# Editing a minibinder against a DUF4411 family protein

The target is a DUF4411 family protein from Bacillota, or possibly one domain of it. The site comprises two helical stretches and their neighboring loops.

Target sequence: MVNEKYLLDANSFVTPYQNYYPFDFVPAYWRQLEPLLKQDNISVMDVVRDEILKGGDKLTEWIMAIEGINILDRRDPKILESYTRVLKFIQDSPFYNDKALRVWSDASVADPWLIAAASAYGYVIVTIESGAGKINPKTPSGRPKIPDIARIMGVRCENLFYFIRKTGIKFT

Starting binder, 63 residues with two helices: MRRRRRTPAERERIYRQLERAKRELERLYRESQAGGSSAALERALDAALARLNRLFRALVEPR

Co-folded model of the target and the binder:
Amino acid sequence: MVNEKYLLDANSFVTPYQNYYPFDFVPAYWRQLEPLLKQDNISVMDVVRDEILKGGDKLTEWIMAIEGINILDRRDPKILESYTRVLKFIQDSPFYNDKALRVWSDASVADPWLIAAASAYGYVIVTIESGAGKINPKTPSGRPKIPDIARIMGVRCENLFYFIRKTGIKFT
Amino acid sequence: MRRRRRTPAERERIYRQLERAKRELERLYRESQAGGSSAALERALDAALARLNRLFRALVEPR
């Protein structure tokens, strides 16, 4: 594979927008990100787009204005098959309790969909989320973390800094 | 009071229902890709996803 394929989580948009690269201070970040989202190797899950749309802010307006974003459809049978495997893993694992499955089985929760789509189509997930560290079957977790479950599904995660370096976004 | 995991037999029934619901969704999805989508087909796809979601959530709820 000459080029890696990237699938961005919602916080890969929201955190830069809110904390690092607001549109009025760092418009260059968003001008460079826009054409990248049109490239064949960069996609956004529909559930992530829906989450961004709920904000009703300048980030919402910006993403709505981009023509040609590669939006993945969670109704895709290949994604649904992988999504079933993710939820079945959570259900059957002694490391996760019923709260974990209850949260992740909500179809509006993006995390298992991101892992499923990345597993089905060979994406690297771009996320700021860190793994949980200690997971103990005597005190099962109610909060699965994307990097932990992605690893089990054979899916790589990288942070936003890795993505910025790989795609060549510059602030000069 | 405490929520209980479903028995293995209960889970197996739900997974069999999930498999049937996934096959139905797959037929609808192929139709939308082959002939283009319509408002009626989009509603059917969303309803099929909603059925799948209810089955996934049934894994944690009592019968």
């Amino acid at each position: 594979m000459v080029n890696e394929k990237y699938l961005l989580d919602a916080n890969s948009f929201v955190t830069p927008y809110q904390n690092y690269y607001p549109f009025d201070f760092v418009p260059a970040y968003w001008r460079q990100l826009e054409p990248l989202l049109k490239q064949d190797n960069i996609s956004v899950m529909d559930v992530v787009r829906d989450e961004i749309l709920k904000g009703g802010d300048k980030l919402t307006e910006w993403i709505m204005a981009i023509e040609g974003i590669n939006i993945l459809d969670r109704r895709d049978p290949k994604i649904l098959e992988s999504y079933t495997r993710v939820l079945k893993f959570i259900q059957d694992s002694p490391f996760y309790n019923d709260k974990a499955l209850r949260v992740w089985s909500d179809a509006s929760v993006a995390d298992p969909w991101l892992i499923a789509a990345a597993s089905a189509y060979g994406y690297v997930i771009v996320t700021i989320e860190s793994g949980a560290g200690k997971i103990n079957p005597k005190t099962p977790s109610g909060r699965p973390k994307i990097p932990d479950i992605a690893r089990i599904m054979g899916v790589r995660c990288e942070n936003l800094f890795y993505f910025i370096r790989k795609t060549g976004i510059k602030f000069t | 009071m405490r929520r209980r995991r479903r028995t293995p037999a209960e889970r197996e029934r739900i997974y069999r229902q999930l498999e049937r619901a996934k096959r139905e969704l797959e037929r609808l999805y192929r139709e939308s890709q082959a002939g283009g989508s319509s408002a009626a087909l989009e509603r059917a796809l969303d309803a099929a996803l909603a059925r799948l979601n209810r089955l996934f959530r049934a894994l944690v709820e009592p019968r």

The target's site includes R75 and P77 at one end, L80, Y83, T84 and L87 along a helix, and L101, R102, A107 and W113 nearby. All structures and effects on binding described here come from computation, not experiment. Each step edits the parent, meaning the best design so far.

## Step 1: Y to W at position 29

The binder's Y29, in the first helix, lies against target R75, D76 and P77. With W there, predicted affinity rises, and this design becomes the parent. W29 keeps those contacts and reaches target D73, so its larger ring probably covers more of the loop.

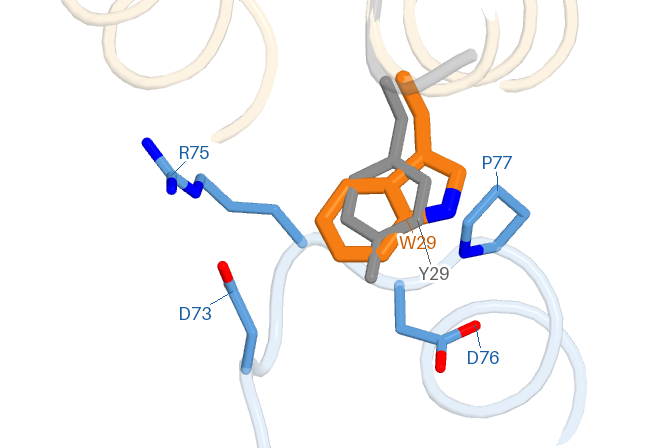
Y to W at position 29 beside target D73, R75, D76 and P77, with the old side chain gray, the new orange and target residues blue. These views use one predicted model apiece and draw its polar contacts as dashes; a bond that most other predictions lack is treated as absent in the text.

## Step 2: Y to E at position 15, W to E at position 29

In the first helix, binder Y15 touches target K88 and hydrogen-bonds to Q91, while binder W29 covers the loop beside target P77. Predicted affinity falls sharply, and both edits are dropped. The pose shifts, with E15 keeping only the Q91 bond and E29 touching only P77. Losing aromatic surface is a plausible cause, though the edits cannot be separated.

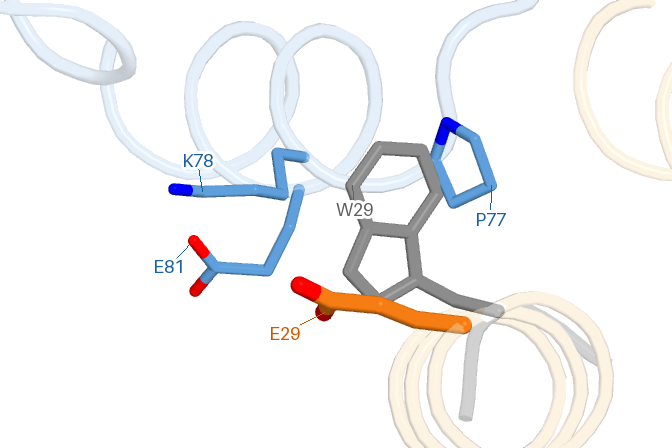
W to E at position 29 near target P77, K78 and E81, with the old binder overlaid on the new pose.

## Step 3: R to S at position 3, N to M at position 53

Binder R3, in the N-terminal loop, sits against the like-charged target R102. Binder N53, in the second helix, touches target A107. The pair raises predicted affinity and is carried forward. S3 hydrogen-bonds to R102, and M53 nestles against target Y83, A107 and W113. Relieved repulsion and added hydrophobic contact may each contribute.

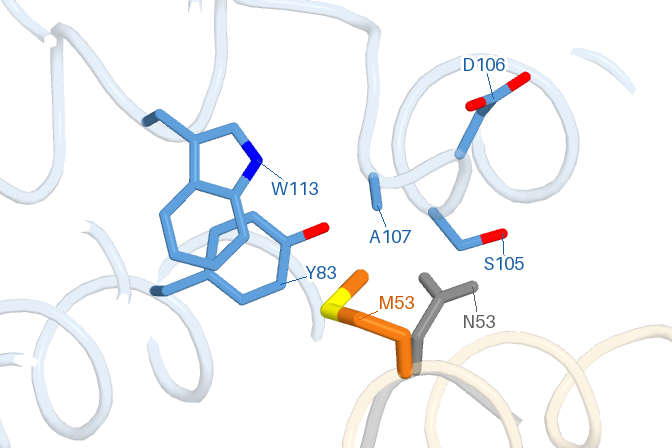
N to M at position 53 among target Y83, S105, D106, A107 and W113.

## Step 4: L to M at position 45, V to N at position 60

On the binder's second helix, L45 rests on target R75, and V60 on target L101 and R102. Predicted affinity falls, so the parent stands. Both replacements keep their partners, but binder R57 loses its hydrogen bonds to target R102 and S105. A polar amide beside L101 may be unfavorable, although this pair cannot establish that.

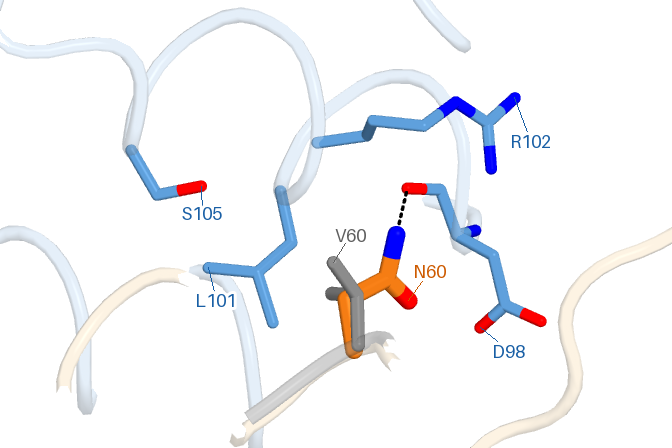
V to N at position 60 near target D98, L101, R102 and S105.

## Step 5: L to I at position 18, E to D at position 42

Binder L18, in the first helix, has no consistent target contact, while E42, in the second, forms a salt bridge with target R75. Predicted affinity is about level, and neither edit is kept. I18 only grazes target T84 and D42 retains the bridge, so the interface chemistry changes little.

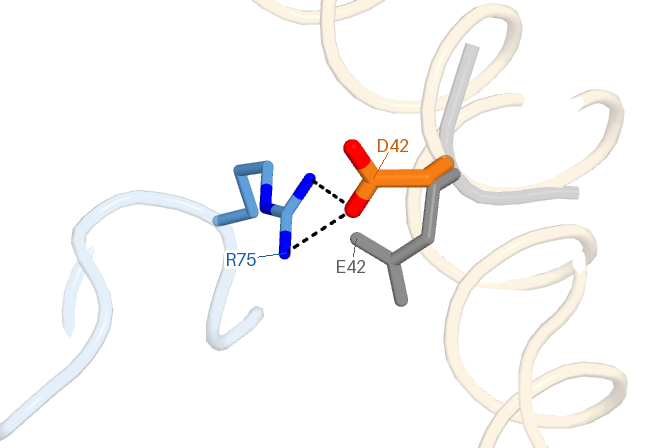
E to D at position 42 beside target R75.

## Step 6: R to Q at position 57

From the second helix, binder R57 hydrogen-bonds to target S105 and the backbone of R102. The edit leaves predicted affinity essentially unchanged and is not adopted. Q57 bonds to both the side chain and backbone of S105, suggesting that a neutral polar group can replace the charge.

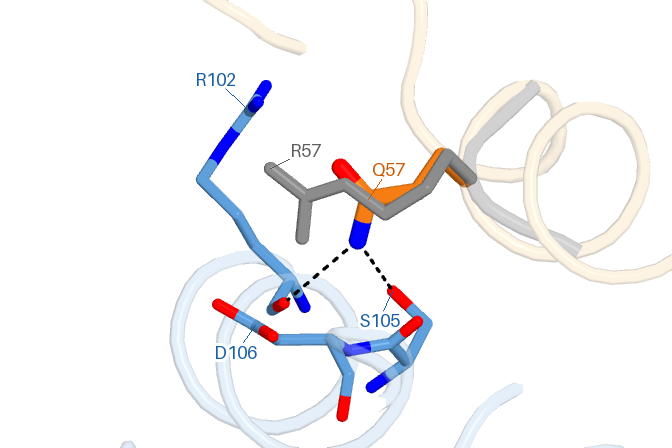
R to Q at position 57 near target R102, S105 and D106.

## Step 7: M to H at position 53

Binder M53 sits against target Y83, A107 and W113. Predicted affinity falls steeply with H, so M stays. H53 gains a hydrogen bond to Y83 and still touches A107, but loses W113, and binder Y15 lets go of target Q91. A rigid, polar ring probably suits this largely hydrophobic patch less well than a flexible thioether.

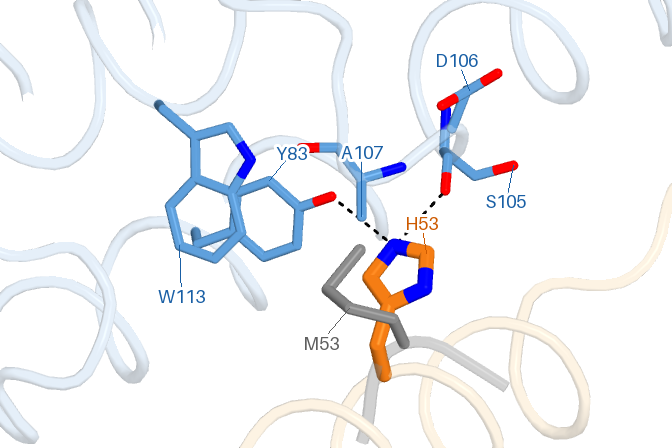
M to H at position 53 among target Y83, S105, D106, A107 and W113.

## Step 8: K to N at position 22, D to E at position 46

Binder K22, in the first helix, forms a salt bridge with target E81 and a hydrogen bond with T84. Binder D46, in the second, pairs with target R75. A large fall in predicted affinity follows, and both edits are discarded. E46 keeps its bridge, whereas N22 merely brushes target L80 and T84. Losing the lysine's reach and charge is the likelier cause, though it is not isolated.

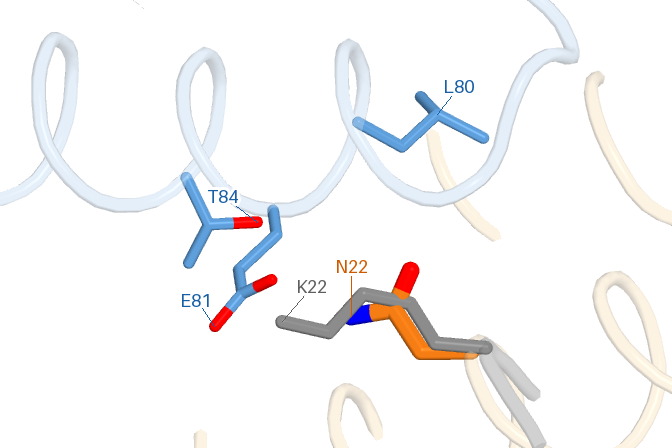
K to N at position 22 near target L80, E81 and T84.

## Step 9: V to N at position 60

Binder V60, touching target L101 and R102, now changes alone. Predicted affinity falls, and the parent keeps V. N60 has the same neighbors, but binder R57 loses its bond to target S105. This edit could account for step 4, perhaps because an amide gives up water without finding a hydrogen-bond partner.

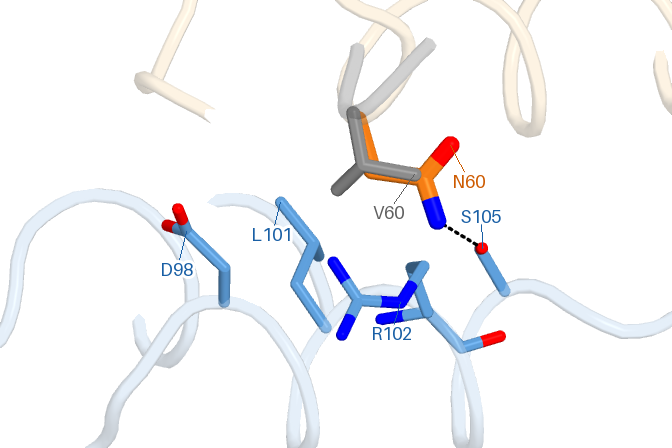
The single edit V to N at position 60 near target D98, L101, R102 and S105.

## Step 10: D to F at position 46

Binder D46 makes a salt bridge with target R75. Substituting F lowers predicted affinity and is not retained. The ring hardly meets R75, so it apparently offers little in return for the lost charge pair.

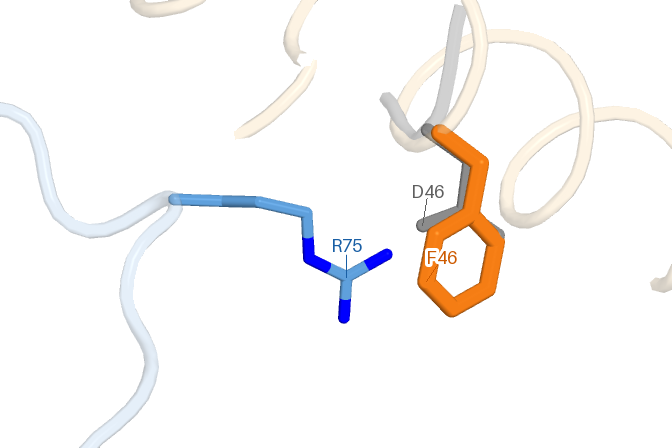
D to F at position 46 beside target R75.

## Step 11: M to H at position 53, R to Q at position 57

Binder M53 contacts target Y83, A107 and W113, and binder R57 bonds to target R102 and S105. Predicted affinity falls far below the parent's, and the pair is set aside. H53 leaves both aromatic residues for target D106, A107 and the S105 backbone, while Q57 bonds to S105. Given steps 6 and 7, the histidine is probably responsible.

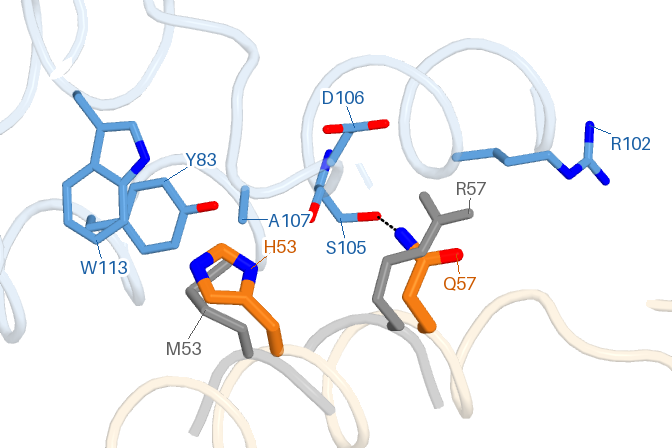
M to H at position 53 and R to Q at position 57 near target Y83, R102, S105, D106, A107 and W113.

## Step 12: M to H at position 53, V to N at position 60

Binder M53 occupies the patch around target W113, and binder V60 meets target L101 and R102. The combination brings a heavy fall in predicted affinity and is dropped. N60 touches only L101. H53 keeps all the methionine's partners and hydrogen-bonds to target Y83, so lost contact with W113 cannot be the whole explanation for histidine's cost.

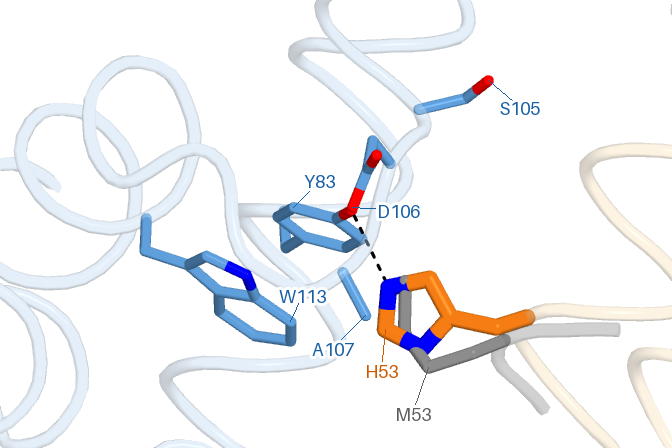
M to H at position 53, shown with target Y83, S105, D106, A107 and W113.

## Step 13: E to D at position 42, M to H at position 53

Binder E42 pairs with target R75, while binder M53 lies against target Y83, A107 and W113. Predicted affinity again falls sharply, leaving the parent in place. D42 preserves the bridge, and H53 keeps those neighbors while bonding to Y83 and the target S105 backbone. Added hydrogen bonds apparently do not make up for the methionine's nonpolar fit.

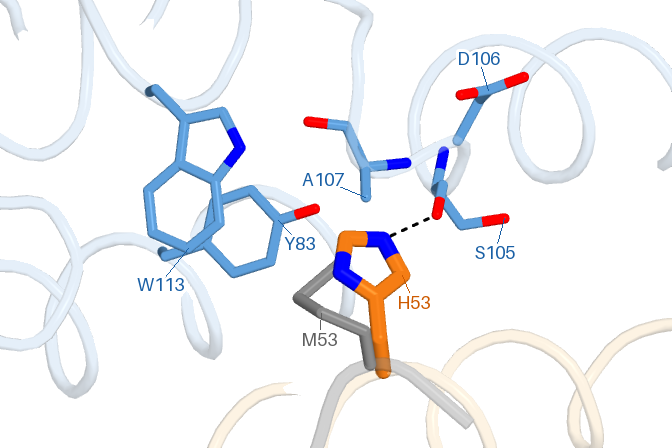
M to H at position 53, surrounded by target Y83, S105, D106, A107 and W113.

## Step 14: E to S at position 26, V to F at position 60

Binder E26, in the first helix, touches target P77, and binder V60 touches target L101 and R102. Predicted affinity falls, and neither edit goes forward. S26 still meets P77. F60 leaves R102 and spreads across target L87, K88, Q91 and L101, while binder R5 and R11 lose contacts with Q91. The bulky ring may displace them, but S26 could also contribute.

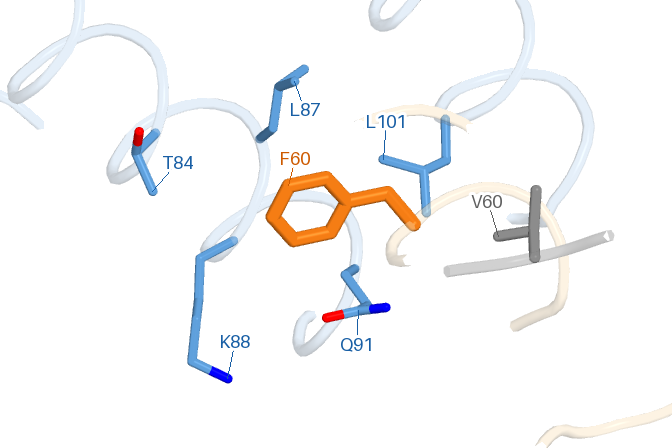
V to F at position 60 near target T84, L87, K88, Q91 and L101, with the old binder overlaid on the new pose.

## Step 15: L to E at position 52, F to M at position 56

In the binder's second helix, L52 rests on target L80, and F56 spans target Y83, T84 and L87. These edits reduce predicted affinity and are discarded. E52 puts a charge against L80, M56 reaches only Y83, and binder R5 loses its salt bridge to target D98. Either edit could weaken the hydrophobic center of the interface.

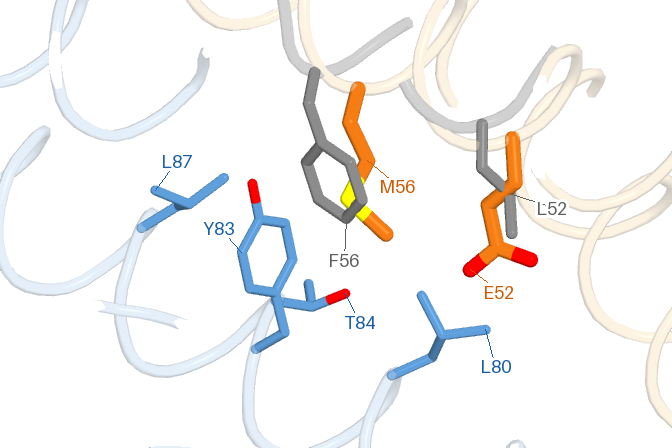
L to E at position 52 and F to M at position 56 against target L80, Y83, T84 and L87.

## Step 16: E to D at position 42

Binder E42, salt-bridged to target R75, is edited by itself. Predicted affinity holds roughly steady, and the parent is retained. D42 makes the same bridge, suggesting that either acid's length will serve.

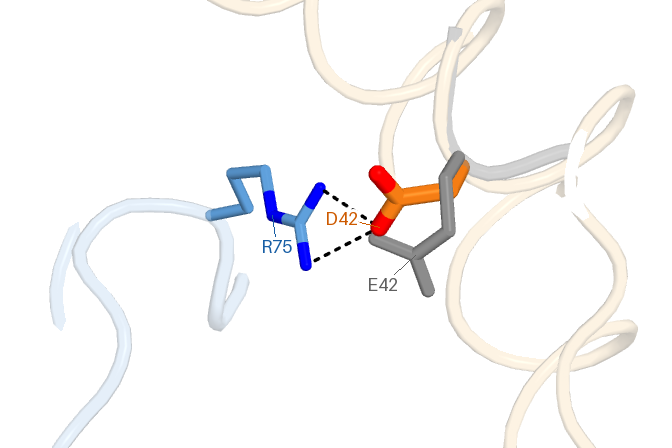
The single edit E to D at position 42 beside target R75.

## Step 17: L to M at position 45

Binder L45 leans on target R75. Predicted affinity hardly moves with M, which is not carried forward. M45 offers R75 a similar nonpolar surface, supporting the inference that position 60 causes the fall in step 4.

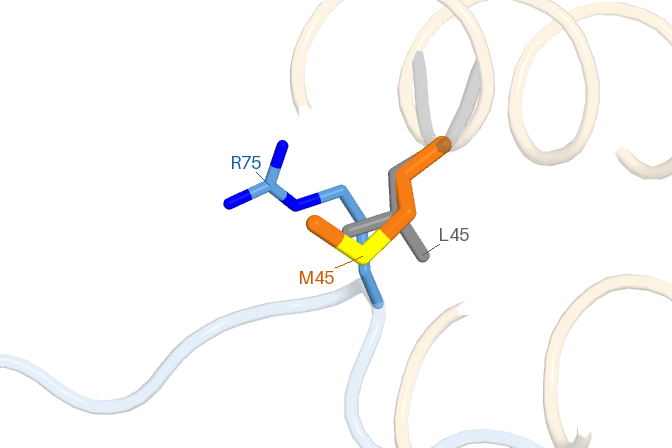
L to M at position 45 beside target R75.

## Step 18: L to I at position 25

Binder L25, in the first helix, contacts target R75 and L80. There is no clear change in predicted affinity, so L stays. I25 keeps L80 but loses R75, a contact that seems dispensable here.

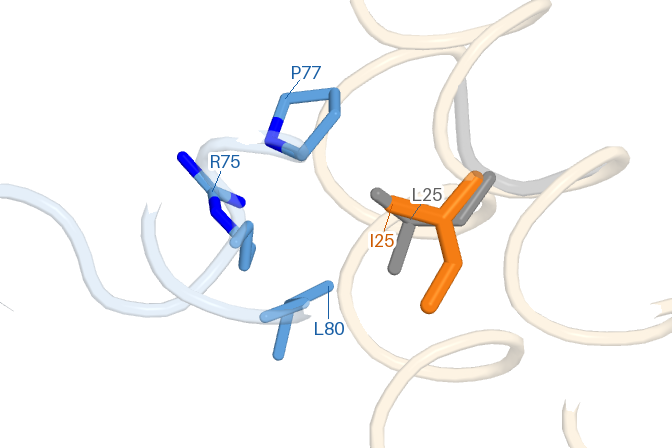
L to I at position 25 near target R75, P77 and L80.

## The resulting design

The best design comes from step 3 and carries R to S at position 3, Y to W at position 29 and N to M at position 53. Its predicted affinity is far above the starting binder's, and its interface is modelled with confidence.

Final sequence: MRSRRRTPAERERIYRQLERAKRELERLWRESQAGGSSAALERALDAALARLMRLFRALVEPR

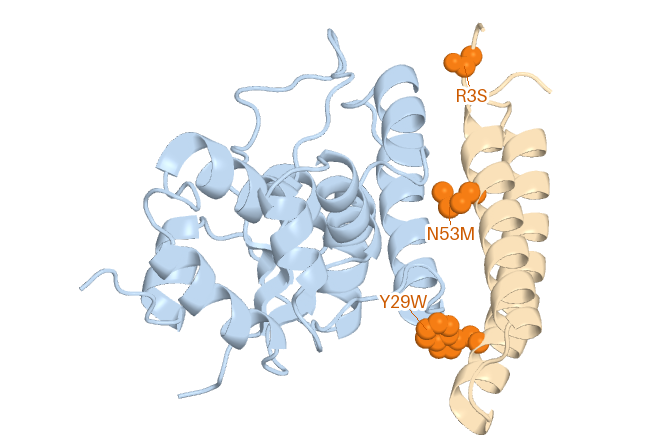
The whole final complex, with the target pale blue, the binder pale orange and side chains that differ from the start as orange spheres.

## What this target wants from a binder

The predictions favor nonpolar contact along the binder's second helix: flexible M53 against target Y83, A107 and W113, and small V60 against target L101. Binder L52 and F56, changed only together, also appear worth keeping over target L80, Y83 and L87. On the first helix, broad W29 suits the target loop from D73 to P77.

Around these, the predictions favor an acid at binder position 46 facing target R75 and, on evidence from paired edits, binder K22 facing target E81, Y15 near target Q91, and S3 beside target R102. The binder tolerates L or I at 25, E or D at 42, L or M at 45, and R or Q at 57.

The clearest choice to avoid is H at binder position 53, followed by N at 60 and F at 46. Paired edits also caution against acids at 15, 29 and 52, N at 22, M at 56 and F at 60. In these models, an extra hydrogen bond is no substitute for a good nonpolar fit.